# Designing a three-helix grip on a nucleotidyltransferase: a mutation-by-mutation account

The target was a nucleotidyltransferase family protein from *Desulfonatronovibrio magnus*, a member of a family of enzymes that transfer nucleotides onto acceptor molecules.

Target sequence: MEREHLLTVLREQKPYLRTRFNINKIGLFGSHAKGLADDSSDIDVVVELNSPLGFKFMELCEYLEDVLGGKVDVLTSDGVKQIRLPEIADSIEKETTYV

The binder was a 78-residue helical minibinder.

Starting design: QRRRLLRRALRRLRRFLRRIRRSPGDQRIIHKVINFLAVLADPSPAEFIRIRRAEDDVEALERILEEFIEQVEPELRR

Structure prediction before any mutation:
Amino acid sequence: MEREHLLTVLREQKPYLRTRFNINKIGLFGSHAKGLADDSSDIDVVVELNSPLGFKFMELCEYLEDVLGGKVDVLTSDGVKQIRLPEIADSIEKETTYV
Amino acid sequence: QRRRLLRRALRRLRRFLRRIRRSPGDQRIIHKVINFLAVLADPSPAEFIRIRRAEDDVEALERILEEFIEQVEPELRR
């Protein structure tokens, strides 16, 4: 799965994601964002939520897997901010491309 | 609807457990698990603290994952 294809899909889905899931920002990180992924790589996505989703978070994960065509790991911006090892949090933020 | 989402949650919990066991020092996987548990469970303050502290204790994180799996499995049979 090509980096630019994933970004294009996310960009196209952003209005729906805002309406359905109250997402403020969505970005790609990890191996796909760095252009280093292979076909077995999970797609790493970070989302900024305007409100807690609760179990609707599972709907979000499933929707992203459907539109992106692969296994997706979703981090929230709040979850990244709460990482106690700053080098881990900084590396995720540095490699994230937001659409 | 609820059963489908619970089944998907169970699959993710089991996959995370396998990934942690395969690579117990992988900080990226550890933090993905912690974020998933914190968001999915909507935990009480005590549960949240317990999940966050497991950032430094992968064996504790495995136990928490196993506990969540044991909570979800019976819900699928209702």

Every structure here is a model, and every verdict on binding is a prediction that rests on a computed score for the modelled interface; nothing was measured.

In the starting model, binder helix 1 lay along the target helix that carries Phe55, Met58, Glu59, Cys61, Glu62 and Glu65. Its leucines covered the greasy part, while its arginines faced the acidic residues, including Asp42 and Asp73 nearby. Binder helix 2 crossed the target strand at Val72 to Thr76 and reached Ile83, Leu85 and Ile88. Binder helix 3 touched the target loop around Arg84.

## Trial 1: Arg19Ala and Phe36Gln

Arg19Ala and Phe36Gln were worth a look together, because the pair was predicted to impair binding to the target. The working design stayed as it was. On helix 1, Arg19 had formed salt bridges with target Asp42 and Asp73; Ala19 had no steady target contact. On helix 2, Phe36 had packed against target Phe57 and Met58, whereas Gln36 turned to the strand, touching Asp73, Val74 and Leu75 and hydrogen-bonding to Asp73 and the backbone of Val74. The likeliest reason is that these new polar contacts did not make up for a lost positive charge and a lost aromatic ring, though the trial cannot divide the blame.

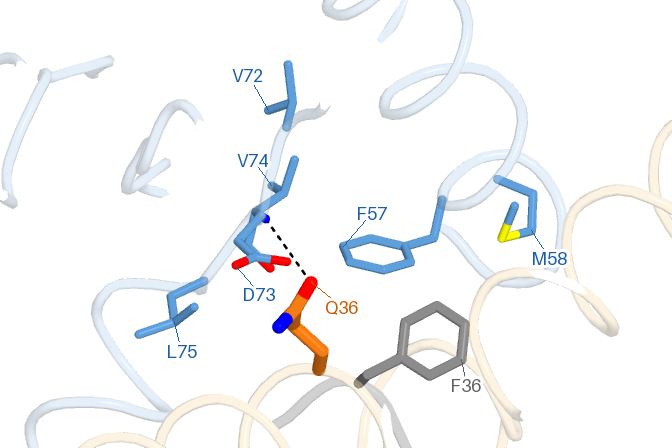
Close-up of Phe36Gln, with the old side chain in gray, the new one in orange and target residues Phe57, Met58, Val72, Asp73, Val74 and Leu75 in blue. In every panel, a dashed line is a polar contact in that particular model; only those that persist from model to model count as bonds in the text.

## Trial 2: Arg8Tyr and Leu13Ala

With Arg8Tyr and Leu13Ala made, recognition of the target was predicted to improve, and both mutations were carried forward. Arg8, on helix 1, had made a salt bridge with target Glu65. Tyr8 instead lay against Met58, Cys61, Glu62 and Glu65 and kept a hydrogen bond to Glu65. Residue 13, on the same helix, had no steady target contact before or after. A plausible reading is that an aromatic side chain with a hydroxyl suits a surface that mixes greasy and acidic residues, but Leu13Ala may have contributed indirectly.

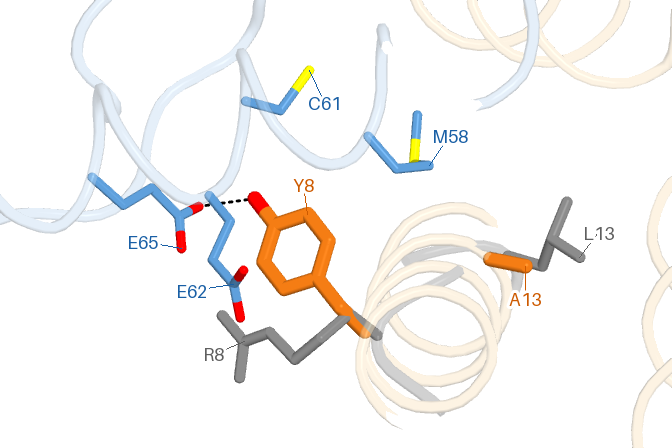
Close-up of Arg8Tyr and Leu13Ala beside target residues Met58, Cys61, Glu62 and Glu65.

## Trial 3: Asn35Asp and Leu40Val

Asn35Asp and Leu40Val were, relative to the working design, likely beneficial for binding the target, and both were kept. Both sit on helix 2. Asn35 had touched target Leu75 and hydrogen-bonded to Thr76 and to the backbones of Val74 and Thr76. Asp35 kept the Thr76 bonds, lost the one to Val74 and packed on Thr76 as well as Leu75. Val40 still covered target Phe55 and Met58, as Leu40 had, and added Phe57. Tyr8 also gained hydrogen bonds to the backbones of target Cys61 and Glu62. The gain may reflect this wider set of contacts, but which mutation earned it remains open.

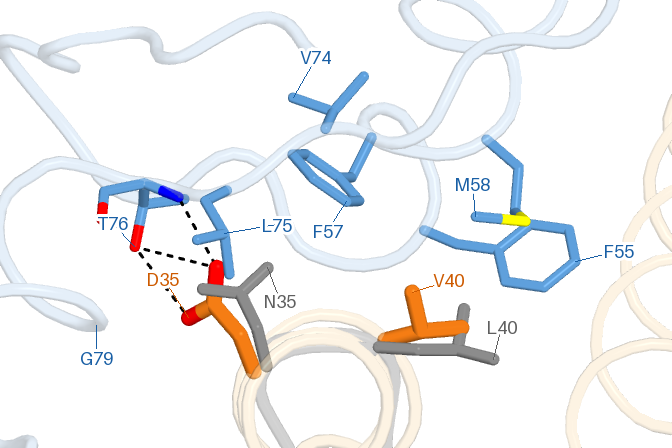
Close-up of Asn35Asp and Leu40Val with target residues Phe55, Phe57, Met58, Val74, Leu75, Thr76 and Gly79.

## Trial 4: His31Ala and Val72Leu

The affinity of the variant with His31Ala and Val72Leu was estimated to be higher than that of the working design, so both mutations were carried forward. On helix 2, His31 had rested against target Ile83, and the much smaller Ala31 still did. Residue 72, on helix 4, had no steady target contact in either form. Nearby, Asp35 came to touch target Gly79, while Glu55 lost a salt bridge with target Arg84. A small nonpolar residue may simply suit Ile83 better than a polar ring, although Val72Leu could have helped from a distance.

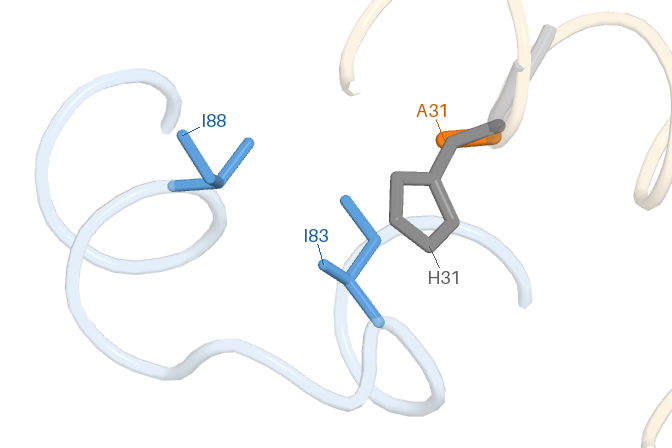
Close-up of His31Ala with target residues Ile83 and Ile88.

## Trial 5: Tyr8Leu and Arg12Glu

Checked in silico, Tyr8Leu and Arg12Glu together looked like a wash, and the working design was retained. Leu8 touched only target Met58 and Glu62 and gave up all of Tyr8's hydrogen bonds. Arg12, one turn further along helix 1, had packed on Met58 and Cys61, paired with Glu65 and hydrogen-bonded to the backbone of Val72. Glu12 kept only the Met58 contact, formed a new salt bridge with target Lys71 and sat near the like-charged Asp73. The new pairing with Lys71 may have offset part of the loss.

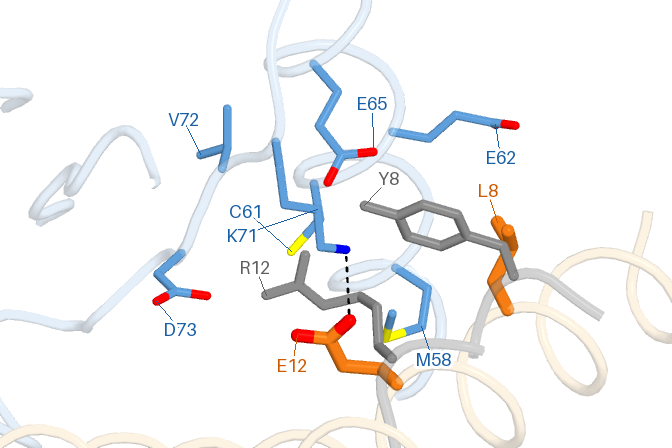
Close-up of Arg12Glu and Tyr8Leu with target residues Met58, Cys61, Glu62, Glu65, Lys71, Val72 and Asp73.

## Trial 6: Leu6Val and Val58Pro

Carrying Leu6Val and Val58Pro, the binder was expected to attach to the target with equal firmness, and neither mutation was adopted. Leu6, near the start of helix 1, had packed on target Phe55, and Val6 did the same. Residue 58, on helix 4, had no steady target contact before or after. One greasy side chain probably served Phe55 about as well as the other.

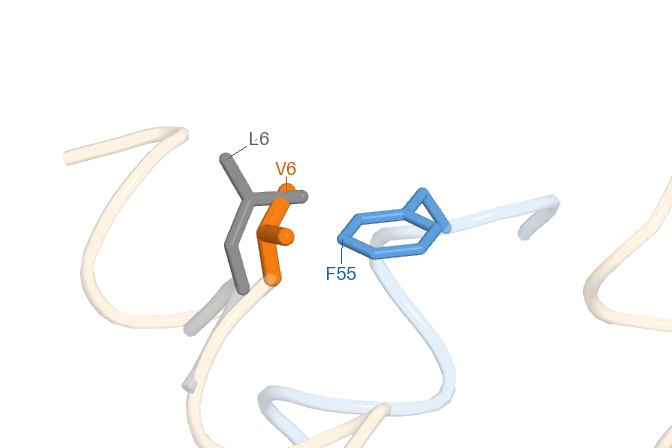
Close-up of Leu6Val against target residue Phe55.

## Trial 7: Arg4Trp and Glu55Lys

Arg4Trp and Glu55Lys were worth a look, because together they were predicted to impair binding to the target severely. The working design was unchanged. On helix 1, Arg4 had made a salt bridge with target Glu62; Trp4 could only pack against it. On helix 3, Glu55 had packed on target Arg84 and hydrogen-bonded to its backbone, while Lys55 kept the packing and lost the bond. Charge offers a likely explanation: one mutation removed a positive charge facing an acid, and the other set a positive charge beside an arginine.

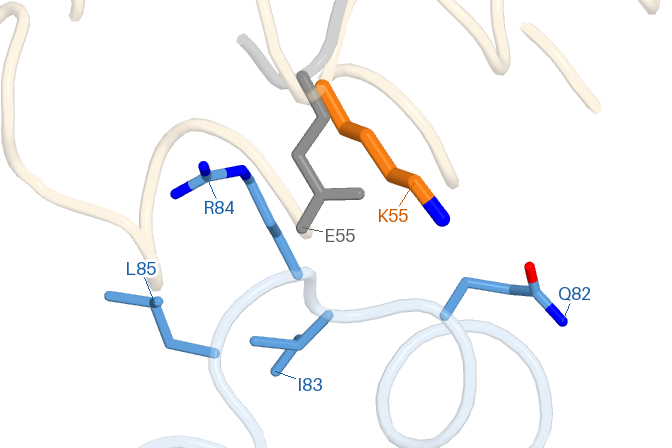
Close-up of Glu55Lys with target residues Gln82, Ile83, Arg84 and Leu85.

## Trial 8: Leu6Val and Leu65Ile

With Leu6Val tried again, this time beside Leu65Ile, recognition of the target was predicted to continue unaltered; the working design stood. Val6 again packed on target Phe55, just as Leu6 had. Residue 65, on helix 4, made no steady target contact in either form. Both swaps exchanged one nonpolar side chain for another, which fits the flat result.

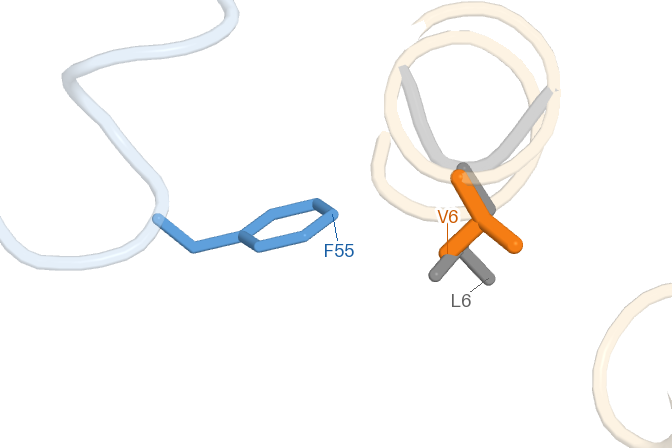
Close-up of Leu6Val, as modelled alongside Leu65Ile, with target residue Phe55.

## Trial 9: Asp35His and Val39Asn

Asp35His and Val39Asn were, relative to the working design, likely detrimental to binding the target, and they were dropped. His35 still touched target Leu75, Thr76 and Gly79, but it traded the hydrogen bonds to Thr76 for one to the backbone of Val80. One turn along helix 2, Asn39 rested on target Phe57, as Val39 had. The loss of the Thr76 bonds and a polar group placed against an aromatic ring are both plausible causes, and the trial does not separate them.

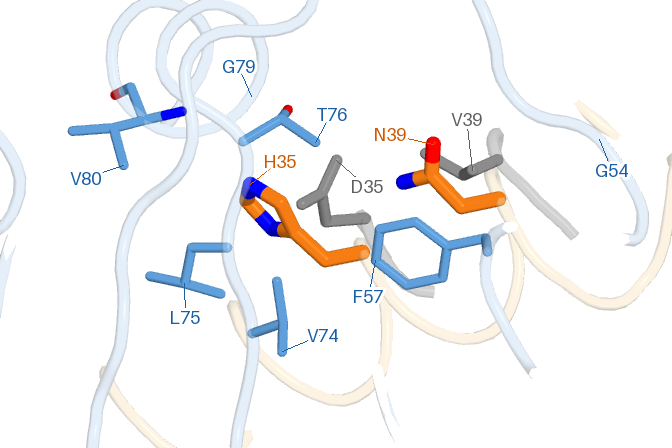
Close-up of Asp35His and Val39Asn with target residues Gly54, Phe57, Val74, Leu75, Thr76, Gly79 and Val80.

## Trial 10: Tyr8Arg and Ala31His

The affinity of the variant with Tyr8Arg and Ala31His was estimated to be lower than that of the working design, which was kept. Both mutations restored residues from the starting design. Arg8 packed on target Met58 and Glu62 and formed a salt bridge with Glu62, but it lost Tyr8's contacts with Cys61 and Glu65. His31 touched Ile83, as Ala31 had. The contacts at residue 31 therefore do not explain the drop, and those at residue 8 do so only in part.

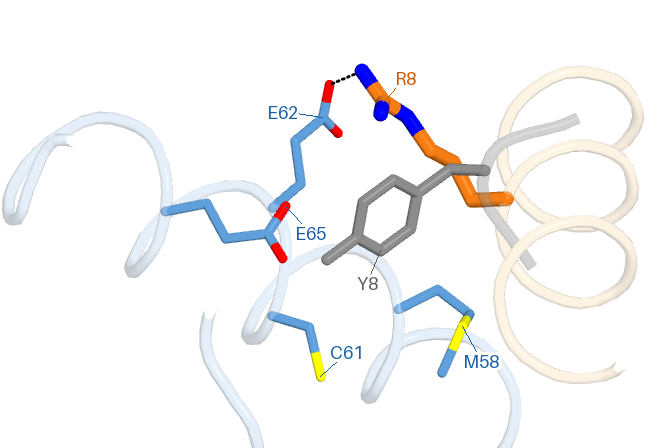
Close-up of Tyr8Arg, as modelled alongside Ala31His, with target residues Met58, Cys61, Glu62 and Glu65.

## Trial 11: Tyr8Arg and Phe48Glu

Checked in silico, Tyr8Arg with Phe48Glu looked like a wash, and the working design stayed in place. Arg8 made the same contacts with target Met58 and Glu62 as in the previous trial. Phe48, on helix 3, had only grazed target Gln82, and Glu48 had no steady contact. Since Tyr8Arg was common to both trials, the comparison hints that Ala31His did the harm in the earlier pair, unless Phe48Glu was masking a cost here.

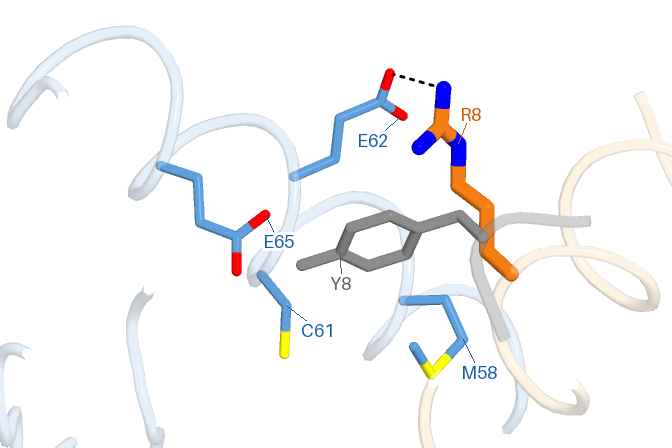
Close-up of Tyr8Arg, as modelled alongside Phe48Glu, with target residues Met58, Cys61, Glu62 and Glu65.

## Trial 12: Arg4His and Lys32Leu

Carrying Arg4His and Lys32Leu, the binder was expected to hold the target with equal firmness; neither mutation was taken up. His4 replaced the salt bridge to target Glu62 with a hydrogen bond and packing. On helix 2, Lys32 had paired with target Asp44 and Asp73 while packing on Asp73 and Leu75. Leu32 kept the packing but not the charge pairs. Its greasy contact with Leu75 may have helped to offset their loss.

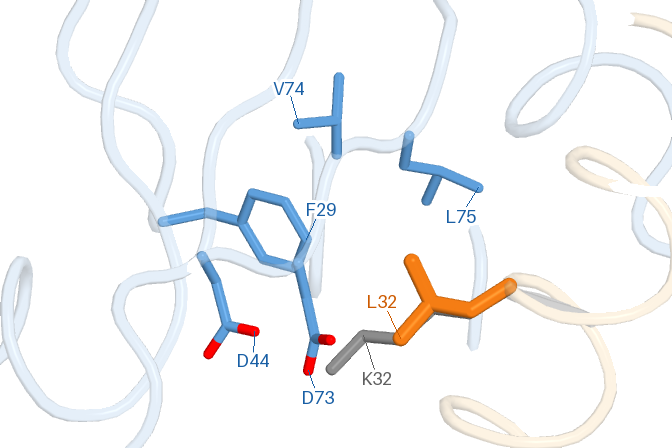
Close-up of Lys32Leu with target residues Phe29, Asp44, Asp73, Val74 and Leu75.

## Trial 13: Arg12Gln and Arg52Ala

Arg12Gln and Arg52Ala were worth a look, because together they were predicted to impair binding to the target. The working design remained. Gln12 merely grazed target Glu65, losing Arg12's salt bridge, its packing on Met58 and Cys61, and its hydrogen bond to the backbone of Val72. On helix 3, Arg52 had packed on target Gln82 and hydrogen-bonded to its backbone; Ala52 had no steady contact. Two anchoring side chains were lost at once, which probably explains the decline without ranking them.

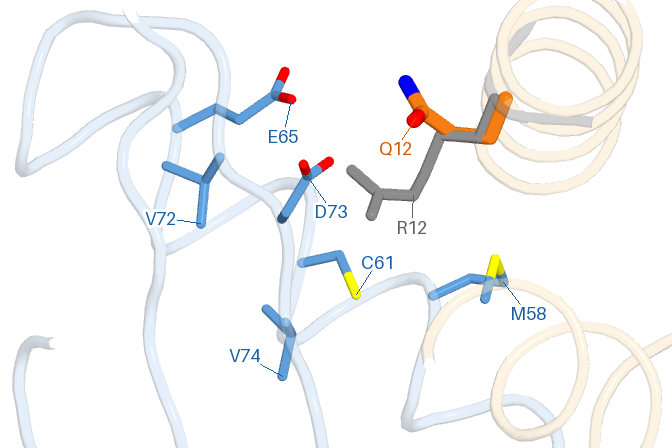
Close-up of Arg12Gln with target residues Met58, Cys61, Glu65, Val72, Asp73 and Val74.

## Trial 14: Asp35Ser and Phe48Tyr

With Asp35Ser and Phe48Tyr made, recognition of the target was predicted to deteriorate, so the working design was kept. Ser35 only skimmed target Val74, Leu75, Thr76 and Gly79, without Asp35's hydrogen bonds to Thr76. Tyr48 brushed Gln82 much as Phe48 had. The smaller serine was probably the main cost, since the contact at residue 48 hardly changed.

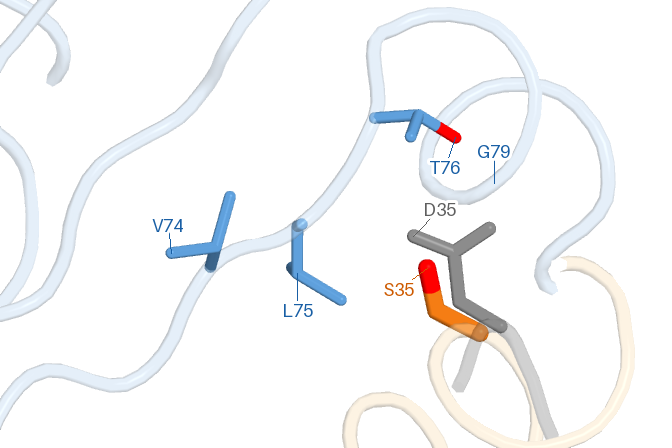
Close-up of Asp35Ser with target residues Val74, Leu75, Thr76 and Gly79.

## Trial 15: Tyr8Leu and Arg52Lys

Tyr8Leu and Arg52Lys were, relative to the working design, likely neutral for binding the target, and they were not adopted. Leu8 again kept only target Met58 and Glu62. Lys52 held on to the hydrogen bond to the backbone of Gln82 but lost the packing on that residue. Leucine's greasy contact with Met58 may have been enough at residue 8, and lysine preserved both the charge and the bond at residue 52.

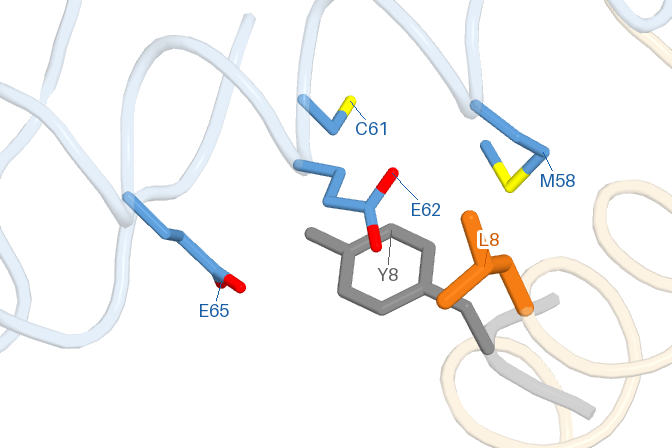
Close-up of Tyr8Leu, as modelled alongside Arg52Lys, with target residues Met58, Cys61, Glu62 and Glu65.

## Trial 16: Arg19Tyr and Glu55Arg

The affinity of the variant with Arg19Tyr and Glu55Arg was estimated to be far lower than that of the working design, which was left unchanged. Tyr19 kept a hydrogen bond to target Asp42 but lost both salt bridges, to Asp42 and Asp73. Arg55 still packed on target Arg84, and its hydrogen bond moved from the backbone of Arg84 to that of Gln82. Charge is again the likely reason: a positive side chain was lost beside two acids, and another was placed against an arginine.

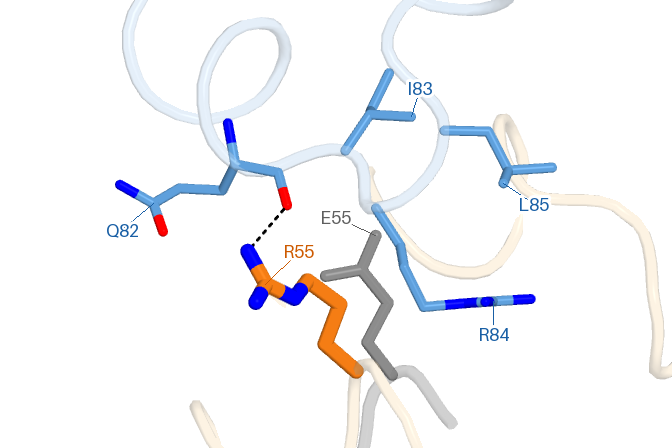
Close-up of Glu55Arg with target residues Gln82, Ile83, Arg84 and Leu85.

## The final design

The best design overall was the one reached in trial 4. It carried Arg8Tyr, Leu13Ala, His31Ala, Asn35Asp, Leu40Val and Val72Leu, and it was predicted to bind far better than the starting design.

Final design: QRRRLLRYALRRARRFLRRIRRSPGDQRIIAKVIDFLAVVADPSPAEFIRIRRAEDDVEALERILEEFIEQLEPELRR

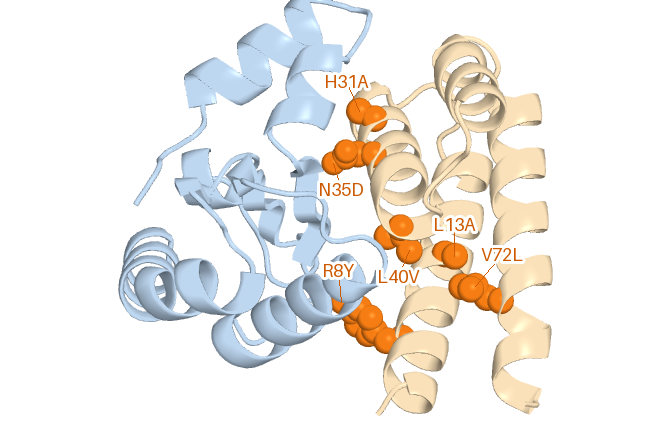
The whole final complex, with the target in pale blue, the binder in pale orange and the side chains that differ from the start shown as orange spheres.

## What this target wants from a binder

The predictions favor a helix 1 that is greasy on one side and positively charged on the other. Residue 6 needs a nonpolar side chain against target Phe55, and leucine and valine served equally. Arg19, facing target Asp42 and Asp73, looks worth keeping: both pairs that replaced it did worse, though each had a second mutation. Residue 4 appears to need a polar partner for Glu62, since histidine was tolerated in its pair and tryptophan belonged to a much poorer one.

Residues 8 and 12 are less settled. Tyrosine at 8 arrived with a gain, yet leucine was neutral in both its pairs and arginine in one of two. At 12, arginine makes the most contacts; glutamine came with a loss, while glutamate was tolerated in its pair.

On helix 2, the predictions favor aspartate at 35, where it bonds to Thr76; histidine and serine both came with losses. Small, nonpolar alanine seems to suit residue 31 against Ile83. Phe36, Val39 and Val40 cover Phe57, Met58 and Phe55, and the polar replacements tried at 36 and 39 both belonged to weaker pairs. Residue 32 accepted leucine in place of lysine, so its salt bridges may matter less than they appear to.

On helix 3, residue 52 seems to want a long, positive side chain that can reach the backbone of Gln82. Glu55 belongs beside Arg84, and the clearest thing to avoid is a positive charge there: lysine and arginine each appeared in a pair predicted to be far worse, although neither was tested alone.